# Antibody Fv variants against bacterial ribonuclease P protein

The target was the protein component of bacterial ribonuclease P: MIGIKVKGSFRFTKKQRITYPQDFRRVMKLGRRLSSQNFVLFLKRNDHLFHRLGVVIKKEIGPATFRNRMKRYLREFFRLHRHQIKGSYDIILMVKKGCSINRYQEAEEELKKLFVI

The starting Fv, with heavy and light chains each numbered sequentially: VH: DVQLQESGPSLVKPSQTLSLTCSVTGDSDNINLLSWIRKFPGNRLEYMGYVLFNGSTGYNPSLKSRISITRDTSKNQYYLDLNSVTTEDTATYYCANEIVPYWGQGTLVTVSA VL: DIVLTQSPATLSVTPGNSVSLSCRASQSVSNILHWYQQKSHESPRLLIKFASTLQSGIPSRFSGSGSGTDFTLSINSVETEDFGMYFCQQDETDHDTFGGGTKLEIK

This is the structural model for those sequences.
């Protein structure tokens, strides 16, 4: 795990969040789409010189406790692993219906494969 | 698969509000963004606006004072309201995500006294 | 506002011949330009996205090229089912715009 304790801050700051609707639209409509069993990944190159994350968890995915837990897992993954992603991207992670993730480690393993890291 | 179908009146009088519904059937989990696009007589297309998965919207500036795009997640329906219509709003109206792509069949709305 | 100018407005062609349709943007749209076909009484059909990426299910006789302001849709060996309207769309800005269209008709 040496690479995870690397350069830069592990904080997930406001500037690293996708918040404006037009940014969500741009990434989800125009970005590259990748999929795994439980997640959809949208990627679009940006000019910020750092990655930004947006998380999409629709209400029908599950109860609020599950949705909040998944949100924490995706944000934790980004915080710990974003330095392993080359380039500078706006990144949207979406949770699929029927998501079977129960632990952070399960999310981490699947997301590493999805990001090829 | 996702299917989209527009519905609403085919005739609207000037100054009234044009109200259309886009009904989604099939795998609605694939709908993260829905757009309204219209085709005028003479084959000109206009992008009207969109609504996202969370209800956020963006509108064509030329329509911004008159347009509202909304959704009802319990019904898998999306709505277009266009206020204060004129005969220049006569067009075929589509709901779509045009580059996935998914398109409705389109519905012709005529604005006439 | 980004204006897309399509030319020619009408193109008459004998089946079997090849054609090129032009779309010019008033300012750069990078590669965020899409091409659609629309036949009478049908919804638009996506042909090419991101200037040059052929949409799944579209015949390989269709191709797209260009970036920035100058874009071309090419149809190699036009078939009878290819006649209809062709539109370009820029999606670089939050205010998407369409070109005025090119009508492809039988000579």
């Amino acid at each position: 795990m040496i690479g995870i304790k690397v350069k830069g801050s592990f904080r997930f700051t406001k500037k690293q969040r996708i918040t404006y609707p037009q940014d969500f639209r741009r990434v989800m409509k125009l970005g590259r789409r990748l999929s795994s069993q439980n997640f959809v990944l949208f990627l679009k190159r940006n000019d910020h010189l750092f990655h930004r994350l947006g998380v999409v968890i629709k209400k029908e995915i599950g109860p609020a406790t599950f949705r909040n837990r998944m949100k924490r897992y995706l944000r934790e993954f980004f915080r710990l692993h974003r330095h392993q992603i080359k380039g500078s991207y706006d990144i949207i992670l979406m949770v699929k219906k029927g998501c079977s993730i129960n632990r952070y480690q399960e999310a981490e393993e699947e997301l590493k494969k999805l990001f090829v890291i | 698969d996702v299917q989209l179908q527009e519905s609403g009146p085919s005739l609207v009088k000037p100054s009234q509000t044009l109200s259309l519904t886009c009904s989604v059937t099939g795998d609605s989990d694939n709908i993260n963004l829905l757009s309204w696009i219209r085709k005028f007589p003479g084959n000109r297309l206009e992008y009207m606006g969109y609504v996202l998965f969370n209800g956020s919207t963006g509108y064509n500036p030329s329509l911004k004072s008159r347009i509202s795009i909304t959704r009802d997640t319990s019904k898998n329906q999306y709505y277009l309201d266009l206020n204060s219509v004129t005969t220049e709003d006569t067009a075929t109206y589509y709901c779509a995500n045009e580059i996935v792509p998914y398109w409705g069949q389109g519905t012709l709305v005529t604005v006439s006294a | 506002d980004i204006v897309l100018t399509q030319s020619p407005a009408t193109l008459s062609v004998t089946p079997g011949n090849s054609v090129s349709l032009s779309c010019r943007a008033s300012q750069s749209v990078s590669n965020i330009l899409h091409w659609y076909q629309q036949k009478s009484h049908e919804s638009p059909r996506l042909l090419i996205k991101f200037a040059s990426t052929l949409q799944s299910g579209i015949p390989s006789r269709f191709s797209g090229s260009g970036s920035g302001t100058d874009f071309t849709l090419s149809i190699n060996s036009v078939e009878t089912e290819d006649f209809g309207m062709y539109f370009c769309q820029q999606d670089e800005t939050d205010h998407d715009t369409f070109g005025g269209g090119t009508k492809l008709e039988i000579k």

Every structure and binding outcome here comes from prediction, and nothing was measured.

## 1. Heavy S28A + I31L + L33S + Y50I

This set was predicted to be harmful relative to the starting design, the first incumbent. The variant had no reliable pose. In the incumbent, heavy S28 grazed target K58 and the I31 backbone hydrogen-bonded to it, while heavy L33 packed against target R25 and K29, and heavy Y50 against R25. Smaller side chains at 33 and 50 may have left these long basic residues poorly covered, but no substitution could be blamed individually.

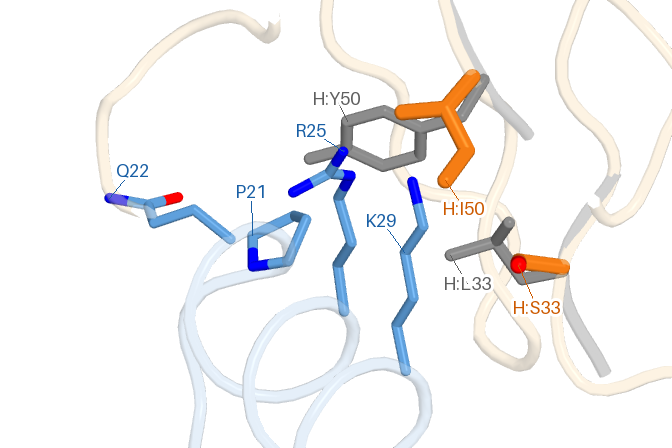
Heavy Y50I and L33S overlaid on the incumbent's pose, with old side chains gray, new ones orange, and target P21, Q22, R25 and K29 blue. Throughout, dashed lines are the polar contacts of just the one model drawn; the description keeps to bonds found in a majority of the models.

## 2. Heavy F53Y

The added hydroxyl was predicted to be harmful. Heavy F53, in CDR-H2, had occupied a nonpolar patch formed by target F24, M28 and V56. Tyrosine instead lay against target R33, V40, F42 and M94 in a shifted pose. CDR-H1 gained backbone hydrogen bonds to target R33, but heavy N32 lost its bond to target K58. The original patch probably offered the hydroxyl no partner.

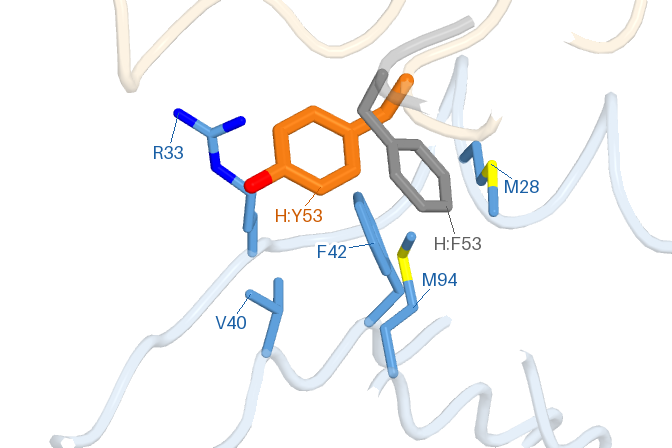
Heavy F53Y near target M28, R33, V40, F42 and M94, with the old binder overlaid on the new pose.

## 3. Heavy E98T

Threonine here was predicted to be very harmful. Heavy E98, in CDR-H3, had packed against target K29 and formed a salt bridge with it, whereas the variant could not be placed with confidence. A short, neutral side chain cannot supply that charge pairing, which likely explained the loss.

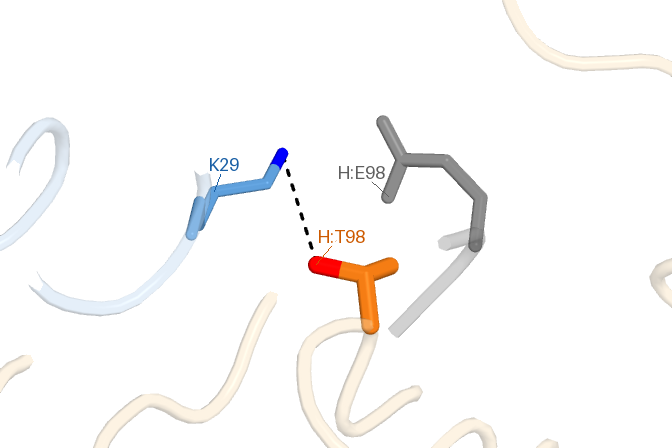
Heavy E98T beside target K29.

## 4. Light I32M

The prediction marked this substitution as very harmful. Light I32, in CDR-L1, had rested on target L30, and with methionine no dependable pose emerged. Both side chains are hydrophobic, so the compact, branched shape of isoleucine may have mattered, though that one contact hardly explained so large an effect.

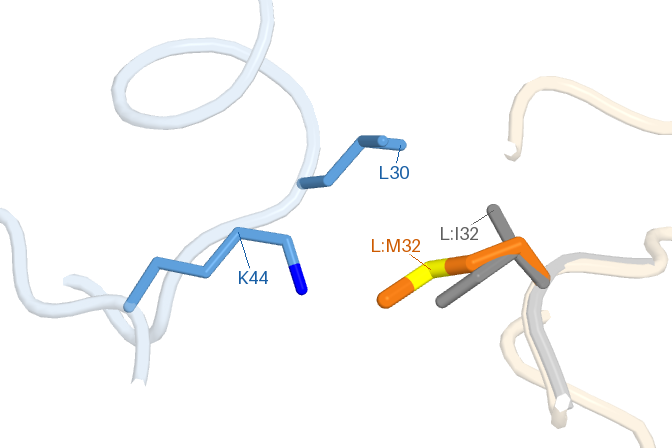
Light I32M overlaid on the incumbent's pose, near target L30 and K44.

## 5. Light Q89A

Alanine was predicted to be harmless, with no clear gain, so the incumbent stayed. Light Q89, in CDR-L3, had only brushed target K29, and alanine made no consistent contact. The pose shifted: heavy E98 gained a salt bridge to target R25, while heavy N32, L33 and L52 each lost some packing. These changes may have offset one another.

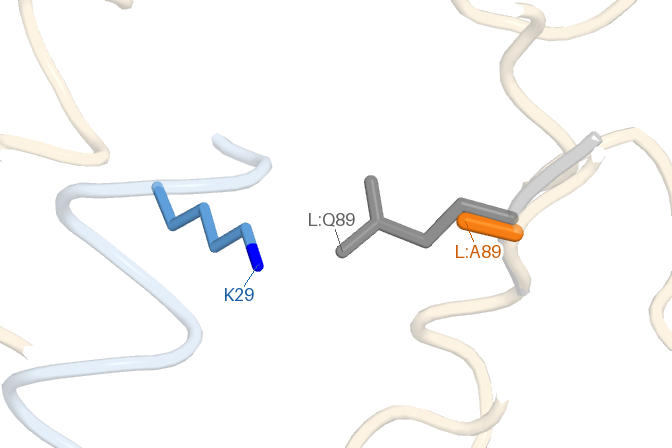
Light Q89A near target K29.

## 6. Heavy Y50W

Tryptophan was predicted to be very helpful, and this variant became the incumbent. At this CDR-H2 position, tyrosine had packed only against target R25. The larger indole kept that contact and reached P21 and Q22 on the same target helix. A broad aromatic face suits both proline and arginine, and the extra coverage apparently outweighed the loss of heavy E98 packing on target K29.

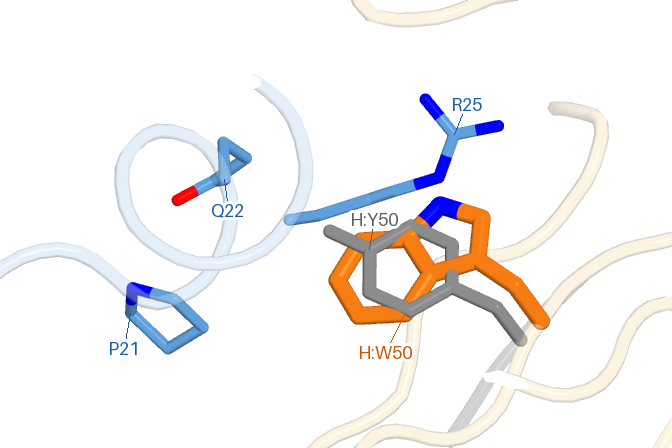
Heavy Y50W with target P21, Q22 and R25.

## 7. Heavy I31W

This CDR-H1 substitution was predicted to be harmful. In the new incumbent, heavy I31 lay just within reach of target K58, and tryptophan found no lasting contact. Nearby, the heavy S28 backbone gained a hydrogen bond to target K58, while heavy L33 and I99 lost their packing on target K29. The added bulk seems to have disturbed its neighbors without covering any target surface itself.

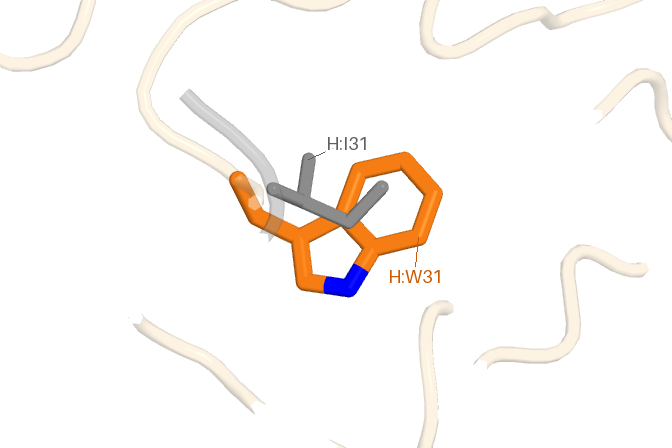
Heavy I31W, with no target residue close enough to be drawn.

## 8. Heavy W50E

Glutamate was predicted to be very harmful. The packing of heavy W50 against target P21, Q22 and R25 gave way to an uncertain pose. Although a carboxylate could in principle pair with R25, the result suggested that this position needed a broad ring more than a complementary charge.

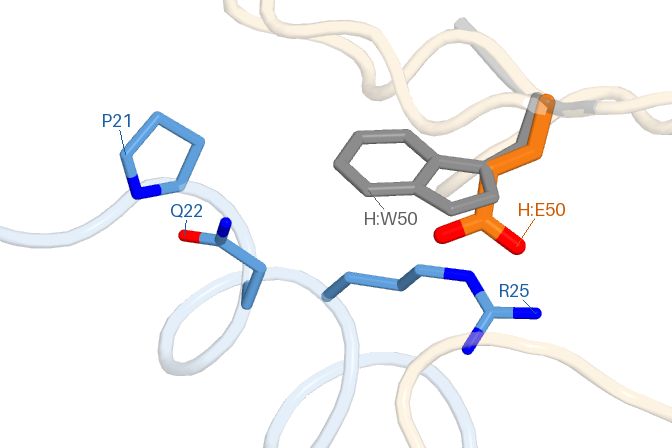
Heavy W50E overlaid on the incumbent's pose, beside target P21, Q22 and R25.

## 9. Heavy I31V + F53L + I99A + light D96G

Together these were predicted to be very harmful. Heavy V31 remained marginal to target K58, but heavy L53 packed on K58 instead of target F24, M28 and V56. Heavy A99 only skimmed target M28 and K29, where isoleucine had packed on K29. Light G96 gave up the aspartate's salt bridges to target R25 and K29. Lost nonpolar packing and lost charge pairing were both plausible causes, and they could not be separated.

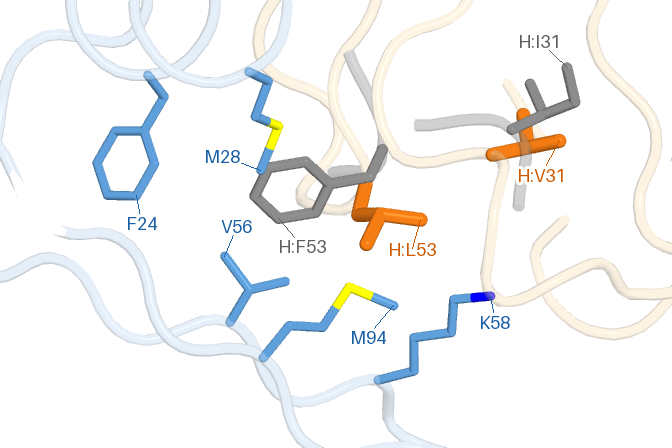
Heavy F53L and I31V with target F24, M28, V56, K58 and M94.

## 10. Heavy I99W

Enlarging this CDR-H3 residue was predicted to be very harmful. Tryptophan packed on target K29 as isoleucine had, and light E92 even gained a backbone hydrogen bond to target R26. The contacts did not account for the decline, although the ring may have been too bulky for the site.

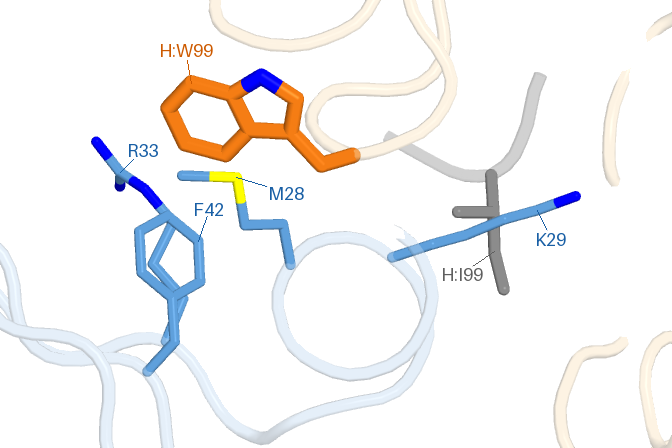
Heavy I99W near target M28, K29, R33 and F42, with the old binder overlaid on the new pose.

## 11. Heavy N97D + V100I

The pair was predicted to be helpful and was carried into the next incumbent. Neither new CDR-H3 residue touched the target consistently, though heavy N97 had grazed target K29. Around them, heavy E98 gained a salt bridge to target R25 and regained packing on K29, heavy L52 reached target F24, and heavy I99 moved from target K29 to M28 and F42. The benefit was probably indirect, through loop shape or added negative charge near a basic surface.

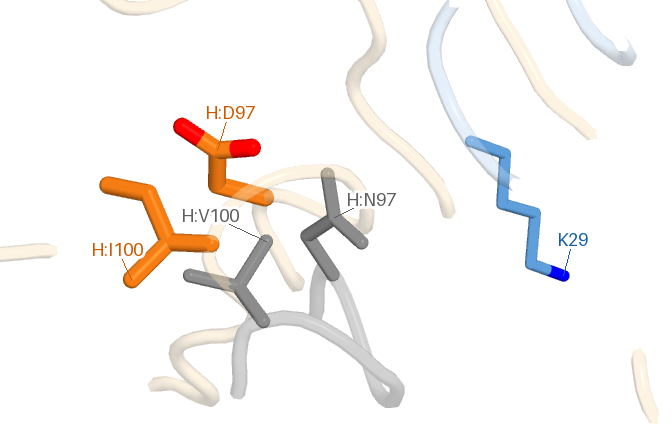
Heavy N97D and V100I near target K29.

## 12. Heavy N30W + N32F + E98Q + I99V

This combination was predicted to be very harmful. Heavy W30 made a new contact with target M94, and heavy V99 preserved the packing on target M28 and F42. Heavy F32 added target F42 to its M28 and M94 contacts but lacked the asparagine's hydrogen bond to K58. Heavy Q98 replaced salt bridges to target R25 and K29 with a hydrogen bond to K29. Extra nonpolar contact apparently could not repay the polar losses, consistent with heavy E98T.

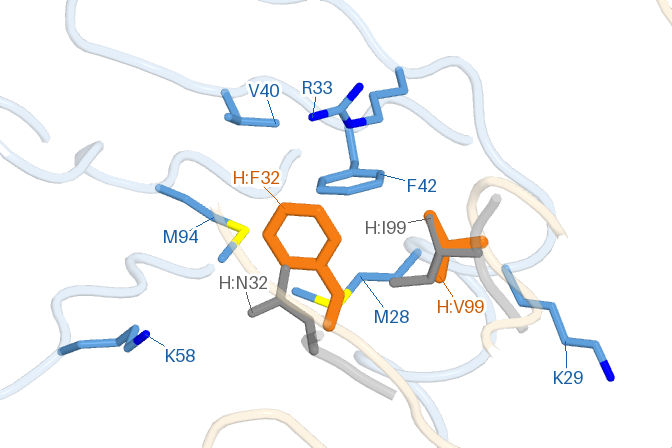
Heavy N32F and I99V among target M28, K29, F42, K58 and M94.

## 13. Heavy D29W + N30D + E98D + light H95P

These substitutions were predicted to be helpful as a group, and the variant replaced the incumbent. Heavy D29 had packed on target K97 and bonded to K58 through its backbone, while W29 made no steady contact. Heavy D30, however, formed a salt bridge to target K58 from a previously idle position. The shorter heavy D98 still paired with target R25 and K29.

Light position 95 stayed clear of the target, but light E92 and D94 gained salt bridges to target R26 and R25, respectively, perhaps because proline reshaped CDR-L3. Better charge pairing may have outweighed packing lost at target Q22, K29 and F42, though no substitution was tested alone.

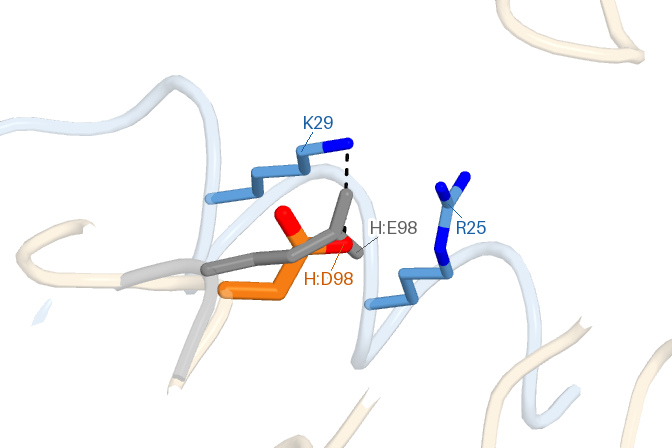
Heavy E98D with target R25 and K29.

## 14. Heavy D30W + I31E

The prediction for this pair was very harmful. Heavy W30 lost the aspartate's salt bridge to target K58 and made no stable contact. Heavy E31 formed its own salt bridge to K58, where I31 had used a backbone hydrogen bond, and heavy L33 lost its packing on target K29. Having an acid paired with K58 was evidently not enough, and its placement or the shape of CDR-H1 may also have mattered.

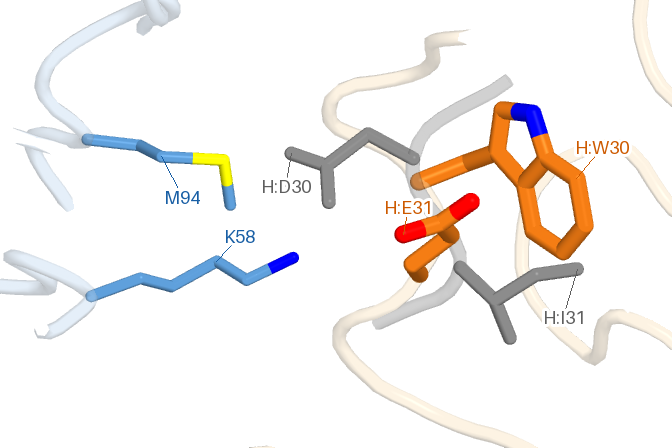
Heavy D30W and I31E near target K58 and M94.

## 15. Heavy I31E + W50Q + S56L + D98E

Taken together, these were predicted to be very harmful, and the variant had no trustworthy pose. In the incumbent, heavy I31 had bonded to target K58, heavy W50 had covered target P21 and R25, heavy S56 had touched P21, and heavy D98 had paired with target R25 and K29. Glutamate at 98 had served earlier incumbents, so removal of the ring at 50 was a likelier cause, as heavy W50E suggested. The other substitutions could also have contributed.

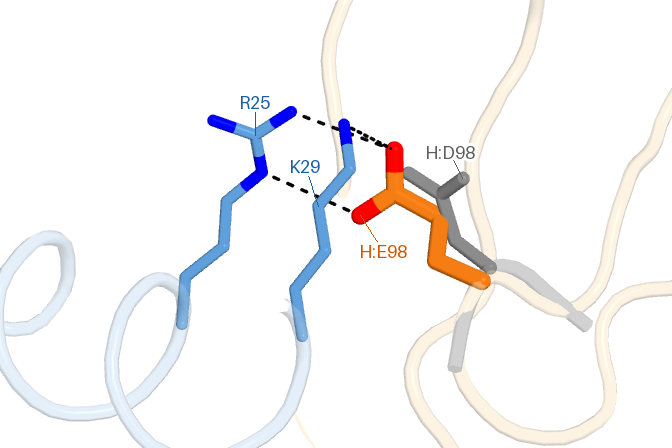
Heavy D98E with target R25 and K29.

## The resulting design and what the target favored

The best design was variant 13, which carried heavy D29W + N30D + Y50W + N97D + E98D + V100I + light H95P. Its modelled interface was confident, and it was predicted to bind far better than the starting Fv.

Its sequence was: VH: DVQLQESGPSLVKPSQTLSLTCSVTGDSWDINLLSWIRKFPGNRLEYMGWVLFNGSTGYNPSLKSRISITRDTSKNQYYLDLNSVTTEDTATYYCADDIIPYWGQGTLVTVSA VL: DIVLTQSPATLSVTPGNSVSLSCRASQSVSNILHWYQQKSHESPRLLIKFASTLQSGIPSRFSGSGSGTDFTLSINSVETEDFGMYFCQQDETDPDTFGGGTKLEIK

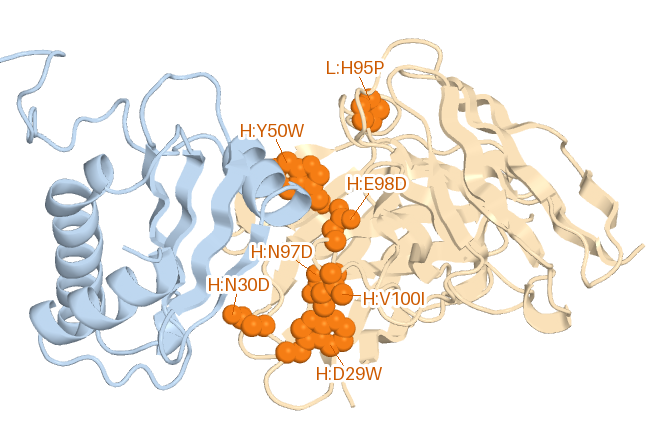
The final complex, with the target pale blue, the binder pale orange, and side chains that differ from the start as orange spheres.

The predictions favored acids around the target's basic helix. Heavy D98 and light D91, D94 and D96 surrounded target R25 and K29, and light E92 paired with target R26. Either aspartate or glutamate served at heavy 98, while both variants with a neutral residue there fared much worse. At the target's K58 loop, the best arrangement combined heavy D30 with hydrogen bonds from heavy N32 and the I31 backbone.

Nonpolar contacts appeared to depend on shape. The predictions favored tryptophan at heavy 50 over target P21 and R25, the clearest gain from a single substitution. They also favored phenylalanine at heavy 53 against target F24, M28 and V56, isoleucine at heavy 99 on target M28, and isoleucine at light 32 on target L30.

They argued against removing the ring at heavy 50, adding a hydroxyl at heavy 53, placing tryptophan at heavy 31 or 99, and using methionine at light 32. Variants that traded away salt bridges for extra hydrophobic contact were also disfavored.